# Designing a minibinder for ribonuclease P protein

The target is the ribonuclease P protein component from Actinomycetes.

Target sequence: MLPAASRLTDSADFRSVTKRGRRAGRPRLVVHAVTAGTRDAQPEADPRASRTPATPRVGFVVSKAVGNSVVRHRVARRLRHVAADRLGTLPPGSALVVRALPMAAEASSAELGRDFDAAIRRLGLLGGGRGGDDRATDDRGTGGGG

Starting binder: SIIMMKMLEAVEYTRLANTDPDYKDDALAAALELMDIGLSKRDRREFIRLLRKYGGGGRMADMVIDMFEDDDQ

In silico complex, binder last:
């Protein structure tokens, strides 16, 4: 399940993604994305969340071109699952908009996942925040964690 | 033209989405498709004008206009 902190709902995020972001089209979906460091990327309203780097934010666009309400709900659920499974691979502070294309209507979660992975790879969004080996929790010695 | 028809479709979905969340994704999808196509300066200006006049004047209209409006670059 995609947590609320990772839901893209802010108009500034949409503007940032669409105007300053890059896009990668695949047969079943298009990913629009922007990385941290853009002018309108701001932390969520919870200051305590800043102990963790800003979580990626992902929004979904599943129009009636994909199908009826039942089909759209199913596609949106699959895309949310695909994104939730990959939050650890997305750069902190990134913002993504995933737009389903009509071919998504009959796509499996695996096919949607492959398209999503190919899109984020093309956009250079692989990195940071991976699910951890031992390196993620640095020693208490000095410096940052990551 | 096909571009004009897509612009008008995006405007209509934007208007509907101001009061019916079921049209939010249609408005966004139509707008994103126009960005993928790449509007000329003239068509972009006209699209923004149509959004202001017919897009319903709400949060969705403001958001879509903002997507197409020039930054001060």
């Amino acid at each position: 399940m995609l947590p609320a902190a990772s839901r893209l709902t802010d108009s500034a995020d949409f503007r940032s993604v669409t105007k300053r972001g890059r896009r990668a089209g695949r047969p079943r979906l298009v990913v629009h994305a922007v990385t941290a460091g853009t002018r309108d990327a701001q932390p969520e309203a919870d200051p305590r969340a800043s102990r963790t780097p800003a979580t990626p934010r992902v929004g979904f666009v599943v129009s009636k071109a994909v199908g009826n309400s039942v089909v759209r709900h199913r596609v949106a659920r699959r895309l949310r699952h695909v994104a939730a499974d990959r939050l650890g691979t997305l750069p902190p502070g990134s913002a993504l908009v995933v737009r389903a294309l009509p071919m998504a209507a009959e796509a499996s979660s695996a096919e949607l996942g492959r398209d999503f992975d190919a899109a984020i790879r093309r956009l250079g969004l692989l990195g940071g925040g991976r699910g951890g080996d031992d390196r993620a929790t640095d020693d208490r010695g000095t410096g940052g964690g990551g | 033209s096909i571009i004009m028809m897509k612009m008008l479709e995006a405007v209509e979905y934007t208007r509907l989405a101001n009061t019916d969340p079921d049209y939010k994704d249609d408005a966004l999808a139509a707008a994103l498709e126009l960005m993928d196509i790449g509007l000329s300066k003239r068509d972009r200006r006209e699209f923004i004008r149509l959004l202001r006049k017919y897009g319903g004047g709400g949060r969705m209209a403001d958001m879509v206009i903002d997507m197409f409006e020039d930054d001060d670059q």

All structures, and all judgments of how a mutation affects binding, are computed rather than measured.

## Candidate 1: K24→R + D62→R

Binder residues K24 (helix 2) and D62 (helix 4) make no lasting target contact. Does binding go up, go down or stay flat?

Prediction: Up. R24 grazes target F14, while R62 makes no stable contact, so the contacts leave the gain unexplained. This candidate becomes the incumbent, the best design so far and the base for further mutations.

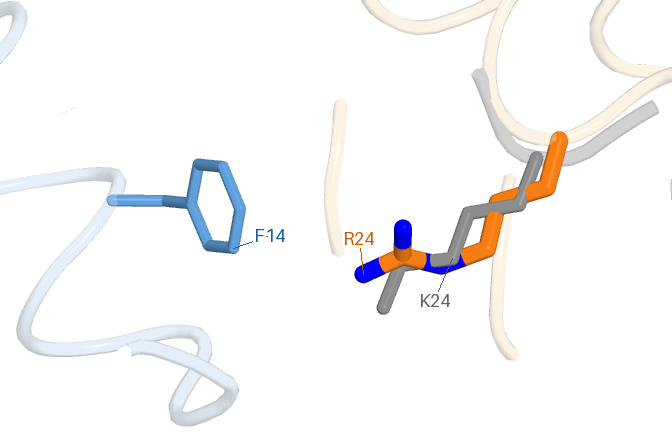
K24→R beside target F14, with the old side chain gray, the new one orange and the target blue. Dashes in these pictures mark polar contacts in a single prediction; a bond that most other predictions lack is treated as absent in the text.

## Candidate 2: D25→N + E33→A

On helix 2, D25 rests against target V61 and V62, hydrogen-bonding to the latter's backbone, and E33 brushes target R99. Is this candidate better than the incumbent, worse or the same?

Prediction: Worse. Both positions keep their contacts, though binder D26 stops packing against target S63. Removing two negative charges may weaken attraction to this basic site.

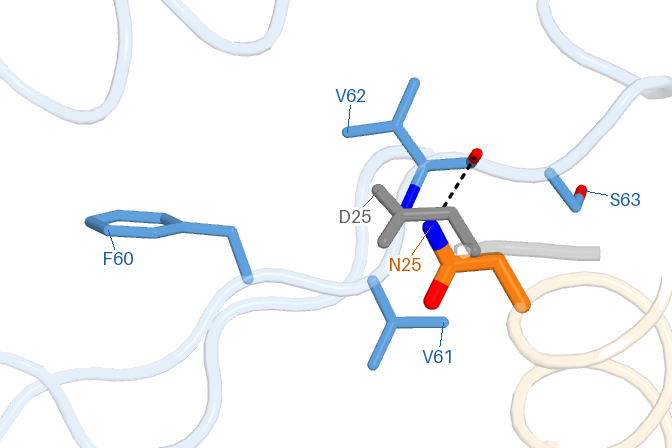
D25→N beside target V61 and V62.

## Candidate 3: D22→N + M67→H

D22 (helix 2) forms salt bridges with target K64 and R72, while M67 (helix 4) lies against target F14 and T18. Is stronger binding expected?

Prediction: No, it appears weaker. N22 loses its hold. H67 leaves target F14 for R15 and K19 and hydrogen-bonds to target T18, which binder L32 now also contacts. These gains probably cannot replace the salt bridges and hydrophobic packing.

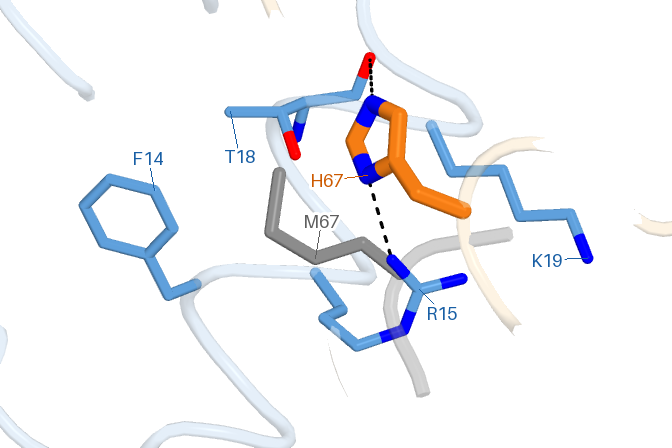
M67→H among target F14, R15, T18 and K19.

## Candidate 4: D22→Y + L32→H

D22 pairs with target K64 and R72, and L32 (helix 2) sits against target H32 and R99. Do these mutations raise, lower or preserve binding?

Prediction: They lower it sharply, leaving no reliable model of the complex. Losing a charge or making a packing residue polar could each be responsible.

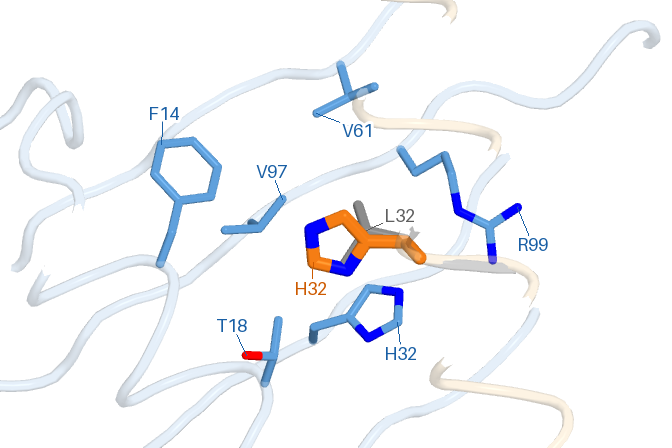
L32→H overlaid on the earlier pose, near target H32 and R99.

## Candidate 5: D25→N + D26→E + L28→Y + D36→E

Along helix 2, D25 contacts target V61 and V62, and L28 target F14 and V61. Salt bridges join D26 to target K64, and D36 to target R23 and R99. Is binding up, down or flat?

Prediction: Down. Y28 keeps its partners, and E36 gains target V30 and H32 but loses the R23 bridge. N25 retains only its hydrogen bond, and binder positions 22 and 26 lose their salt bridges. Glutamate preserves charge, but its extra length may spoil the pairing.

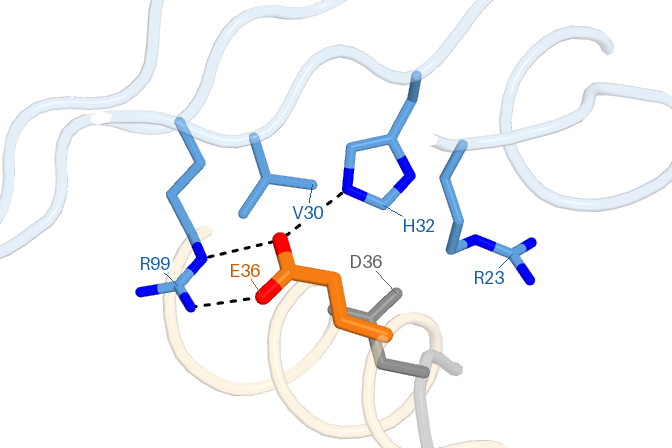
D36→E with target R23, V30, H32 and R99.

## Candidate 6: A29→L + F68→Y

A29 (helix 2) lightly touches target V61, S63 and R99, and F68 (helix 4) grazes target K19. Is binding better, worse or the same?

Prediction: Far worse, with no dependable placement of the binder. Leucine may be too bulky where helix 2 approaches the target, although the tyrosine could contribute.

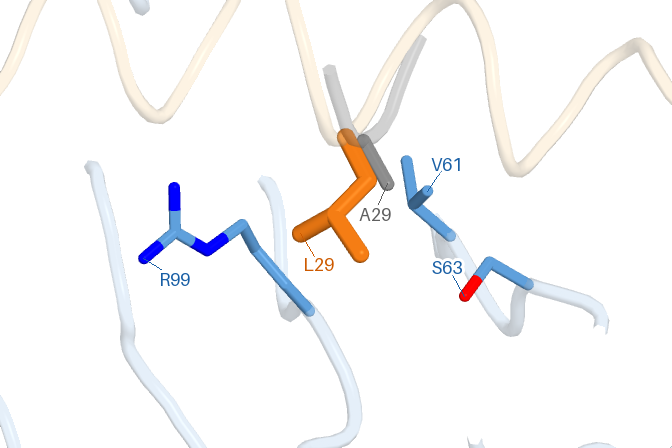
A29→L near target V61, S63 and R99.

## Candidate 7: L28→F + D70→E

L28 nestles against target F14 and V61, while loop residue D70 skims target K19. Does this candidate bind more strongly?

Prediction: No, it appears to bind more weakly. Both positions keep their partners, and binder D71 gains a salt bridge to target K19. The contacts do not explain the decline.

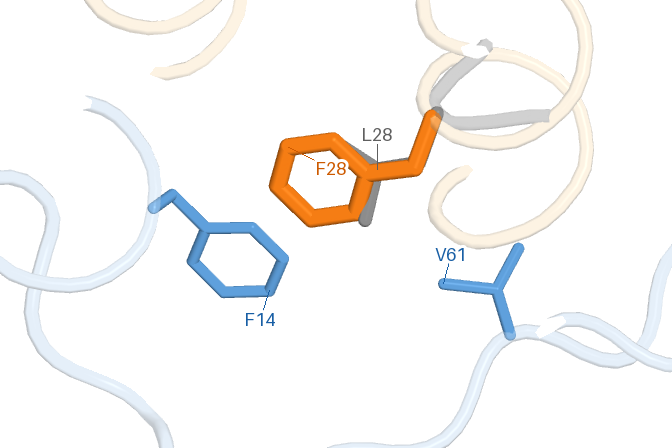
L28→F against target F14 and V61.

## Candidate 8: D25→S + L28→Y + E33→V + E69→K

D25 and L28 cover the patch around target V61, E33 brushes target R99, and the backbone of loop residue E69 hydrogen-bonds to target K19. Is binding raised, lowered or preserved?

Prediction: Greatly lowered, and no convincing complex emerges. Removing three acids and adding a lysine probably suits this positive surface poorly.

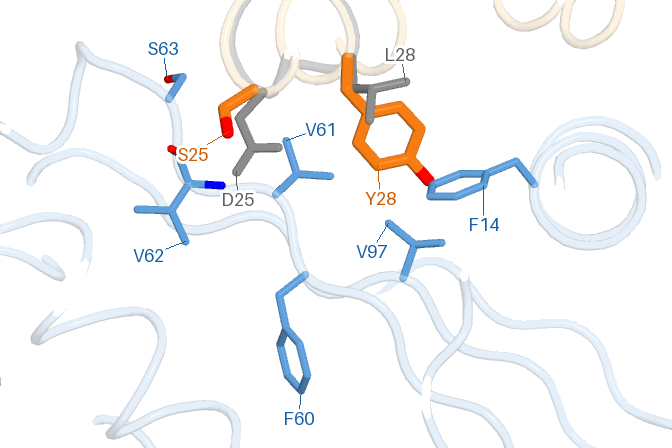
D25→S + L28→Y overlaid on the earlier pose, near target F14, V61 and V62.

## Candidate 9: D25→H + D36→K

D25 hydrogen-bonds to the backbone of target V62, and D36 pairs with target R23 and R99. Does binding move up, move down or stay flat?

Prediction: Far down, with the binder's position uncertain. Lysine would face two arginines, making repulsion likely, and histidine may fit poorly against the target backbone.

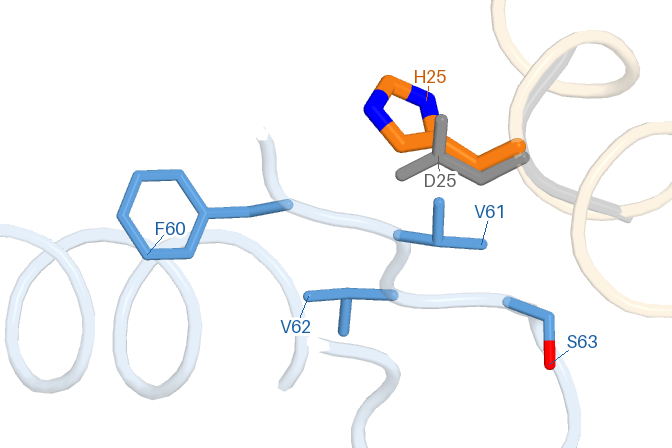
D25→H overlaid on the earlier pose, beside target V61 and V62.

## Candidate 10: M35→V + A61→R

M35 (helix 2) leans on target T18, while A61 (helix 4) has no regular target partner. Is this better than the incumbent, worse or the same?

Prediction: Better, and both mutations carry forward. V35 still meets target T18, R61 stays out of steady contact, and binder F68 gains a backbone hydrogen bond to target K19. Compact valine may let the neighboring chain settle closer, but its effect is not isolated.

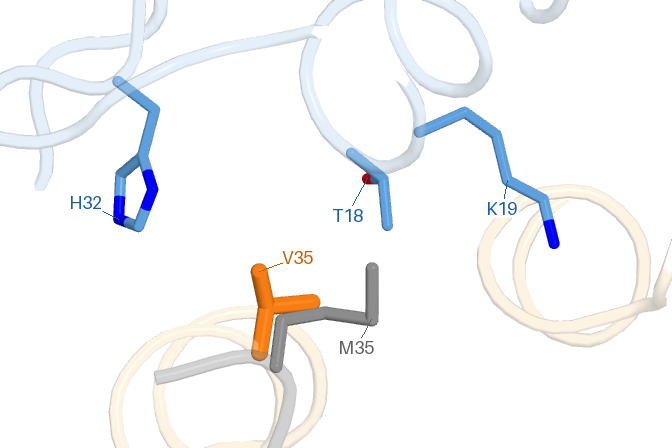
M35→V near target T18, K19 and H32.

## Candidate 11: T19→V + F47→L + G57→E + E69→A

T19 (helix 1), F47 (helix 3) and G57 (a loop) lack stable target contacts, while E69 bonds to target K19 through its backbone. Is stronger binding expected?

Prediction: No, it appears comparable, so the incumbent stays. A69 keeps the hydrogen bond, which needs no glutamate side chain.

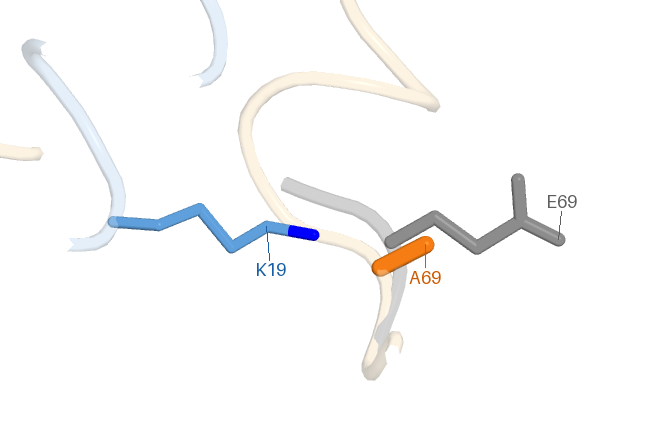
E69→A beside target K19.

## Candidate 12: L28→E + V35→T + D66→E + F68→I

L28 contacts target F14 and V61, V35 target T18, and F68 target K19. D66 (helix 4) forms a salt bridge with target R15. Do the mutations raise, lower or preserve binding?

Prediction: They lower it greatly, and the complex cannot be modelled reliably. Placing charged E28 on a hydrophobic patch is one plausible cause.

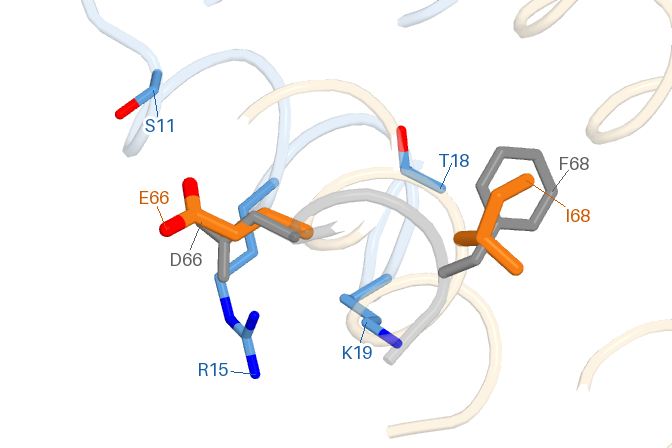
D66→E + F68→I overlaid on the earlier pose, near target R15 and K19.

## Candidate 13: E33→Q + R59→E + F68→M + D70→S

E33 grazes target R99, and R59 (helix 4) has no steady target partner. Target K19 bonds to the backbone of binder F68 and brushes binder D70. Is binding up, down or flat?

Prediction: Down. S70 hydrogen-bonds to the backbone of target T18 and K19, but binder positions 68 and 69 lose their bonds to K19. The exchange may be unfavorable.

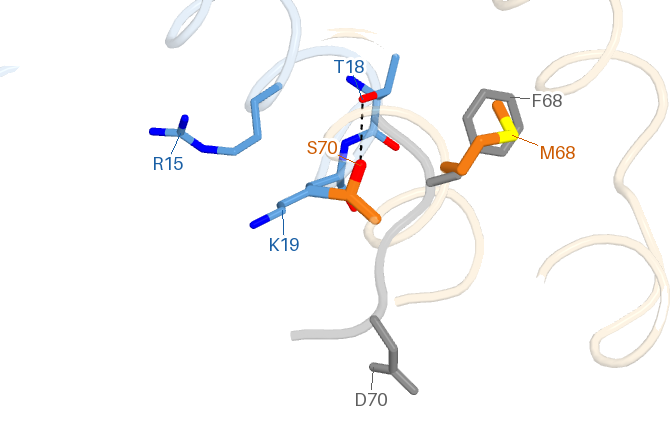
D70→S + F68→M near target T18 and K19, with the old binder overlaid on the new pose.

## Candidate 14: D26→S + L32→H

D26 lies against target S63 and holds target K64 by a salt bridge and a hydrogen bond. L32 meets target H32 and R99. Is binding better, worse or the same?

Prediction: Far worse, with no trustworthy arrangement. Serine cannot form the salt bridge. Both candidates carrying L32→H fall steeply, which casts suspicion on it too.

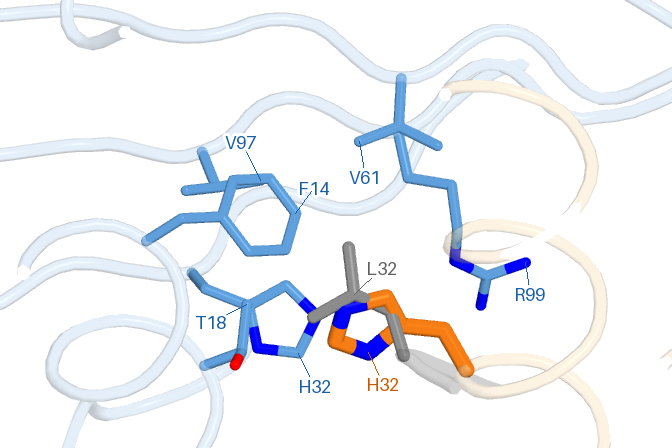
L32→H near target T18, H32 and R99.

## Candidate 15: L32→Y + F68→L

L32 rests on target H32 and R99, and F68 bonds through its backbone to target K19. Does this candidate bind more strongly?

Prediction: No, it appears much weaker and finds no clear placement. Leucine could still make the backbone bond, so crowding by Y32 seems the likelier cause.

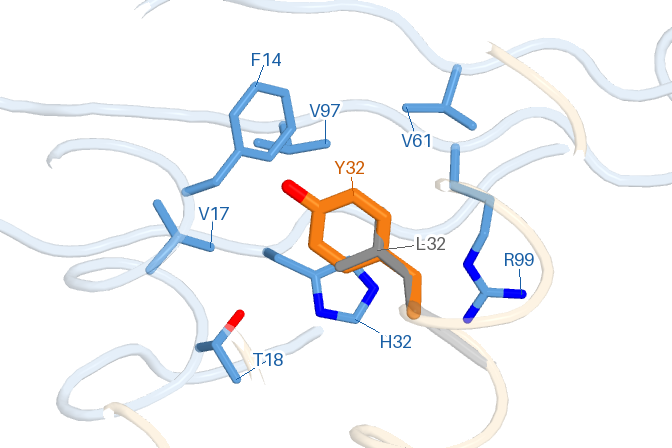
L32→Y overlaid on the earlier pose, near target H32, V97 and R99.

## Candidate 16: D20→N + V35→Q + I65→V + E69→A

D20 (a loop) and I65 (helix 4) make no lasting target contact. V35 touches target T18, and E69 bonds to target K19. Is binding raised, lowered or preserved?

Prediction: Lowered sharply, without a credible complex. E69→A was tolerated in candidate 11, pointing instead to polar Q35, the lost D20 charge or altered packing within the binder.

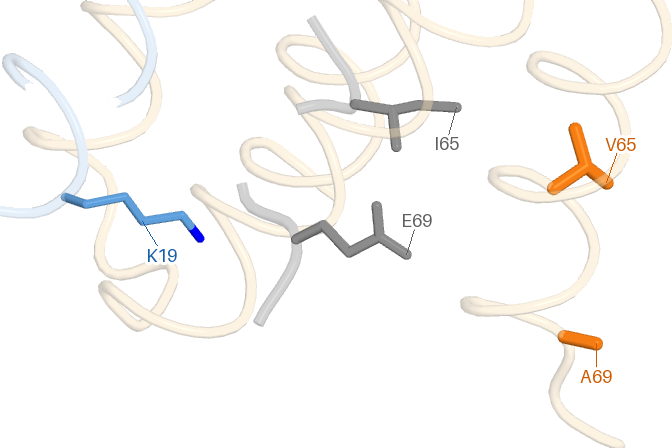
E69→A + I65→V overlaid on the earlier pose, with target K19.

## Candidate 17: M5→R + I48→V + G57→E + E69→A

M5 (helix 1), I48 (helix 3) and G57 have no steady target partners, while the E69 backbone holds target K19. Does binding go up, go down or stay flat?

Prediction: Up, making this the incumbent. A69 keeps its bond, the other three remain without stable contacts, and binder D36 adds a backbone hydrogen bond to target R23. Candidate 11 shared G57→E + E69→A without improving, so M5→R or I48→V may help indirectly.

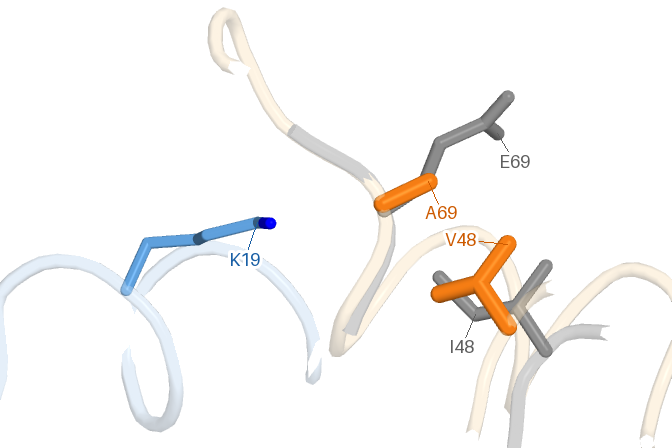
E69→A + I48→V, shown with target K19.

## Candidate 18: Y23→E + D26→A

Y23 (helix 2) skims target K64, which D26 grips by a salt bridge and a hydrogen bond. Is this better than the incumbent, worse or the same?

Prediction: Far worse. E23 gains a salt bridge to target K64, and binder Y13 and A29 add packing. However, A26 merely rests against K64, and binder D22 loses its bonds to target K64 and R72. The new bridge apparently cannot replace that network.

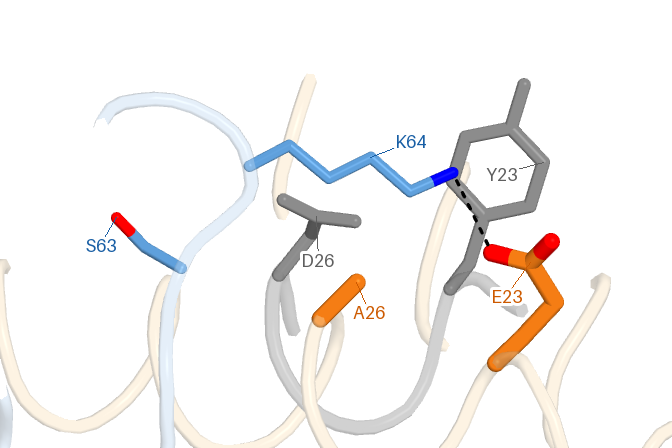
D26→A + Y23→E beside target S63 and K64.

## Candidate 19: L32→I + A69→E

L32 contacts target H32 and R99, and the A69 backbone bonds to target K19. Is stronger binding expected?

Prediction: No, it appears weaker, although both positions keep their contacts. Isoleucine's branching may suit the helix less well, or restoring E69 may carry a cost.

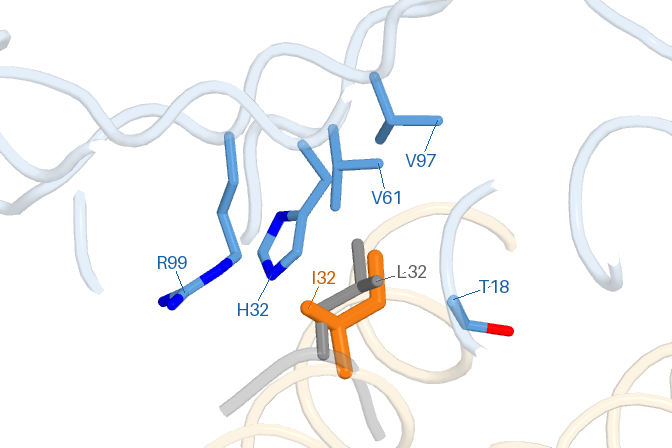
L32→I near target H32, V61 and R99.

## What this target wants from a binder

Candidate 17 is the best design overall, with a confidently modelled interface and predicted binding far better than the start. It carries M5→R + K24→R + M35→V + I48→V + G57→E + A61→R + D62→R + E69→A.

Final binder: SIIMRKMLEAVEYTRLANTDPDYRDDALAAALELVDIGLSKRDRREFVRLLRKYGGEGRMRRMVIDMFADDDQ

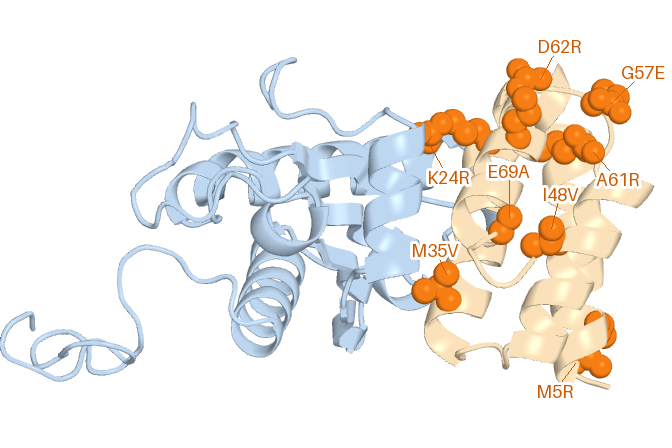
The final complex, with the target pale blue, the binder pale orange and mutated side chains as orange spheres.

The predictions favor aspartates facing the target's positive charges: binder D22 and D26 at target K64 (D22 also reaching R72), D36 at target R23 and R99, and D66 at target R15. Binder D25 adds a hydrogen bond to the backbone of target V62.

Between these, they favor nonpolar, nonaromatic side chains: L28 on target F14 and V61, L32 on target H32 and R99, V35 on target T18, and M63 and M67 around target F14. Binder positions 68 and 69 hold target K19 through their backbone, and alanine suffices at 69.

They disfavor removing or lengthening the interface aspartates, adding bulk at 29, and placing polar or aromatic residues at 28 or 32. Every predicted gain keeps the aspartates and both leucines and mostly changes positions with little target contact. Because mutations always come in groups here, their individual effects remain inferences.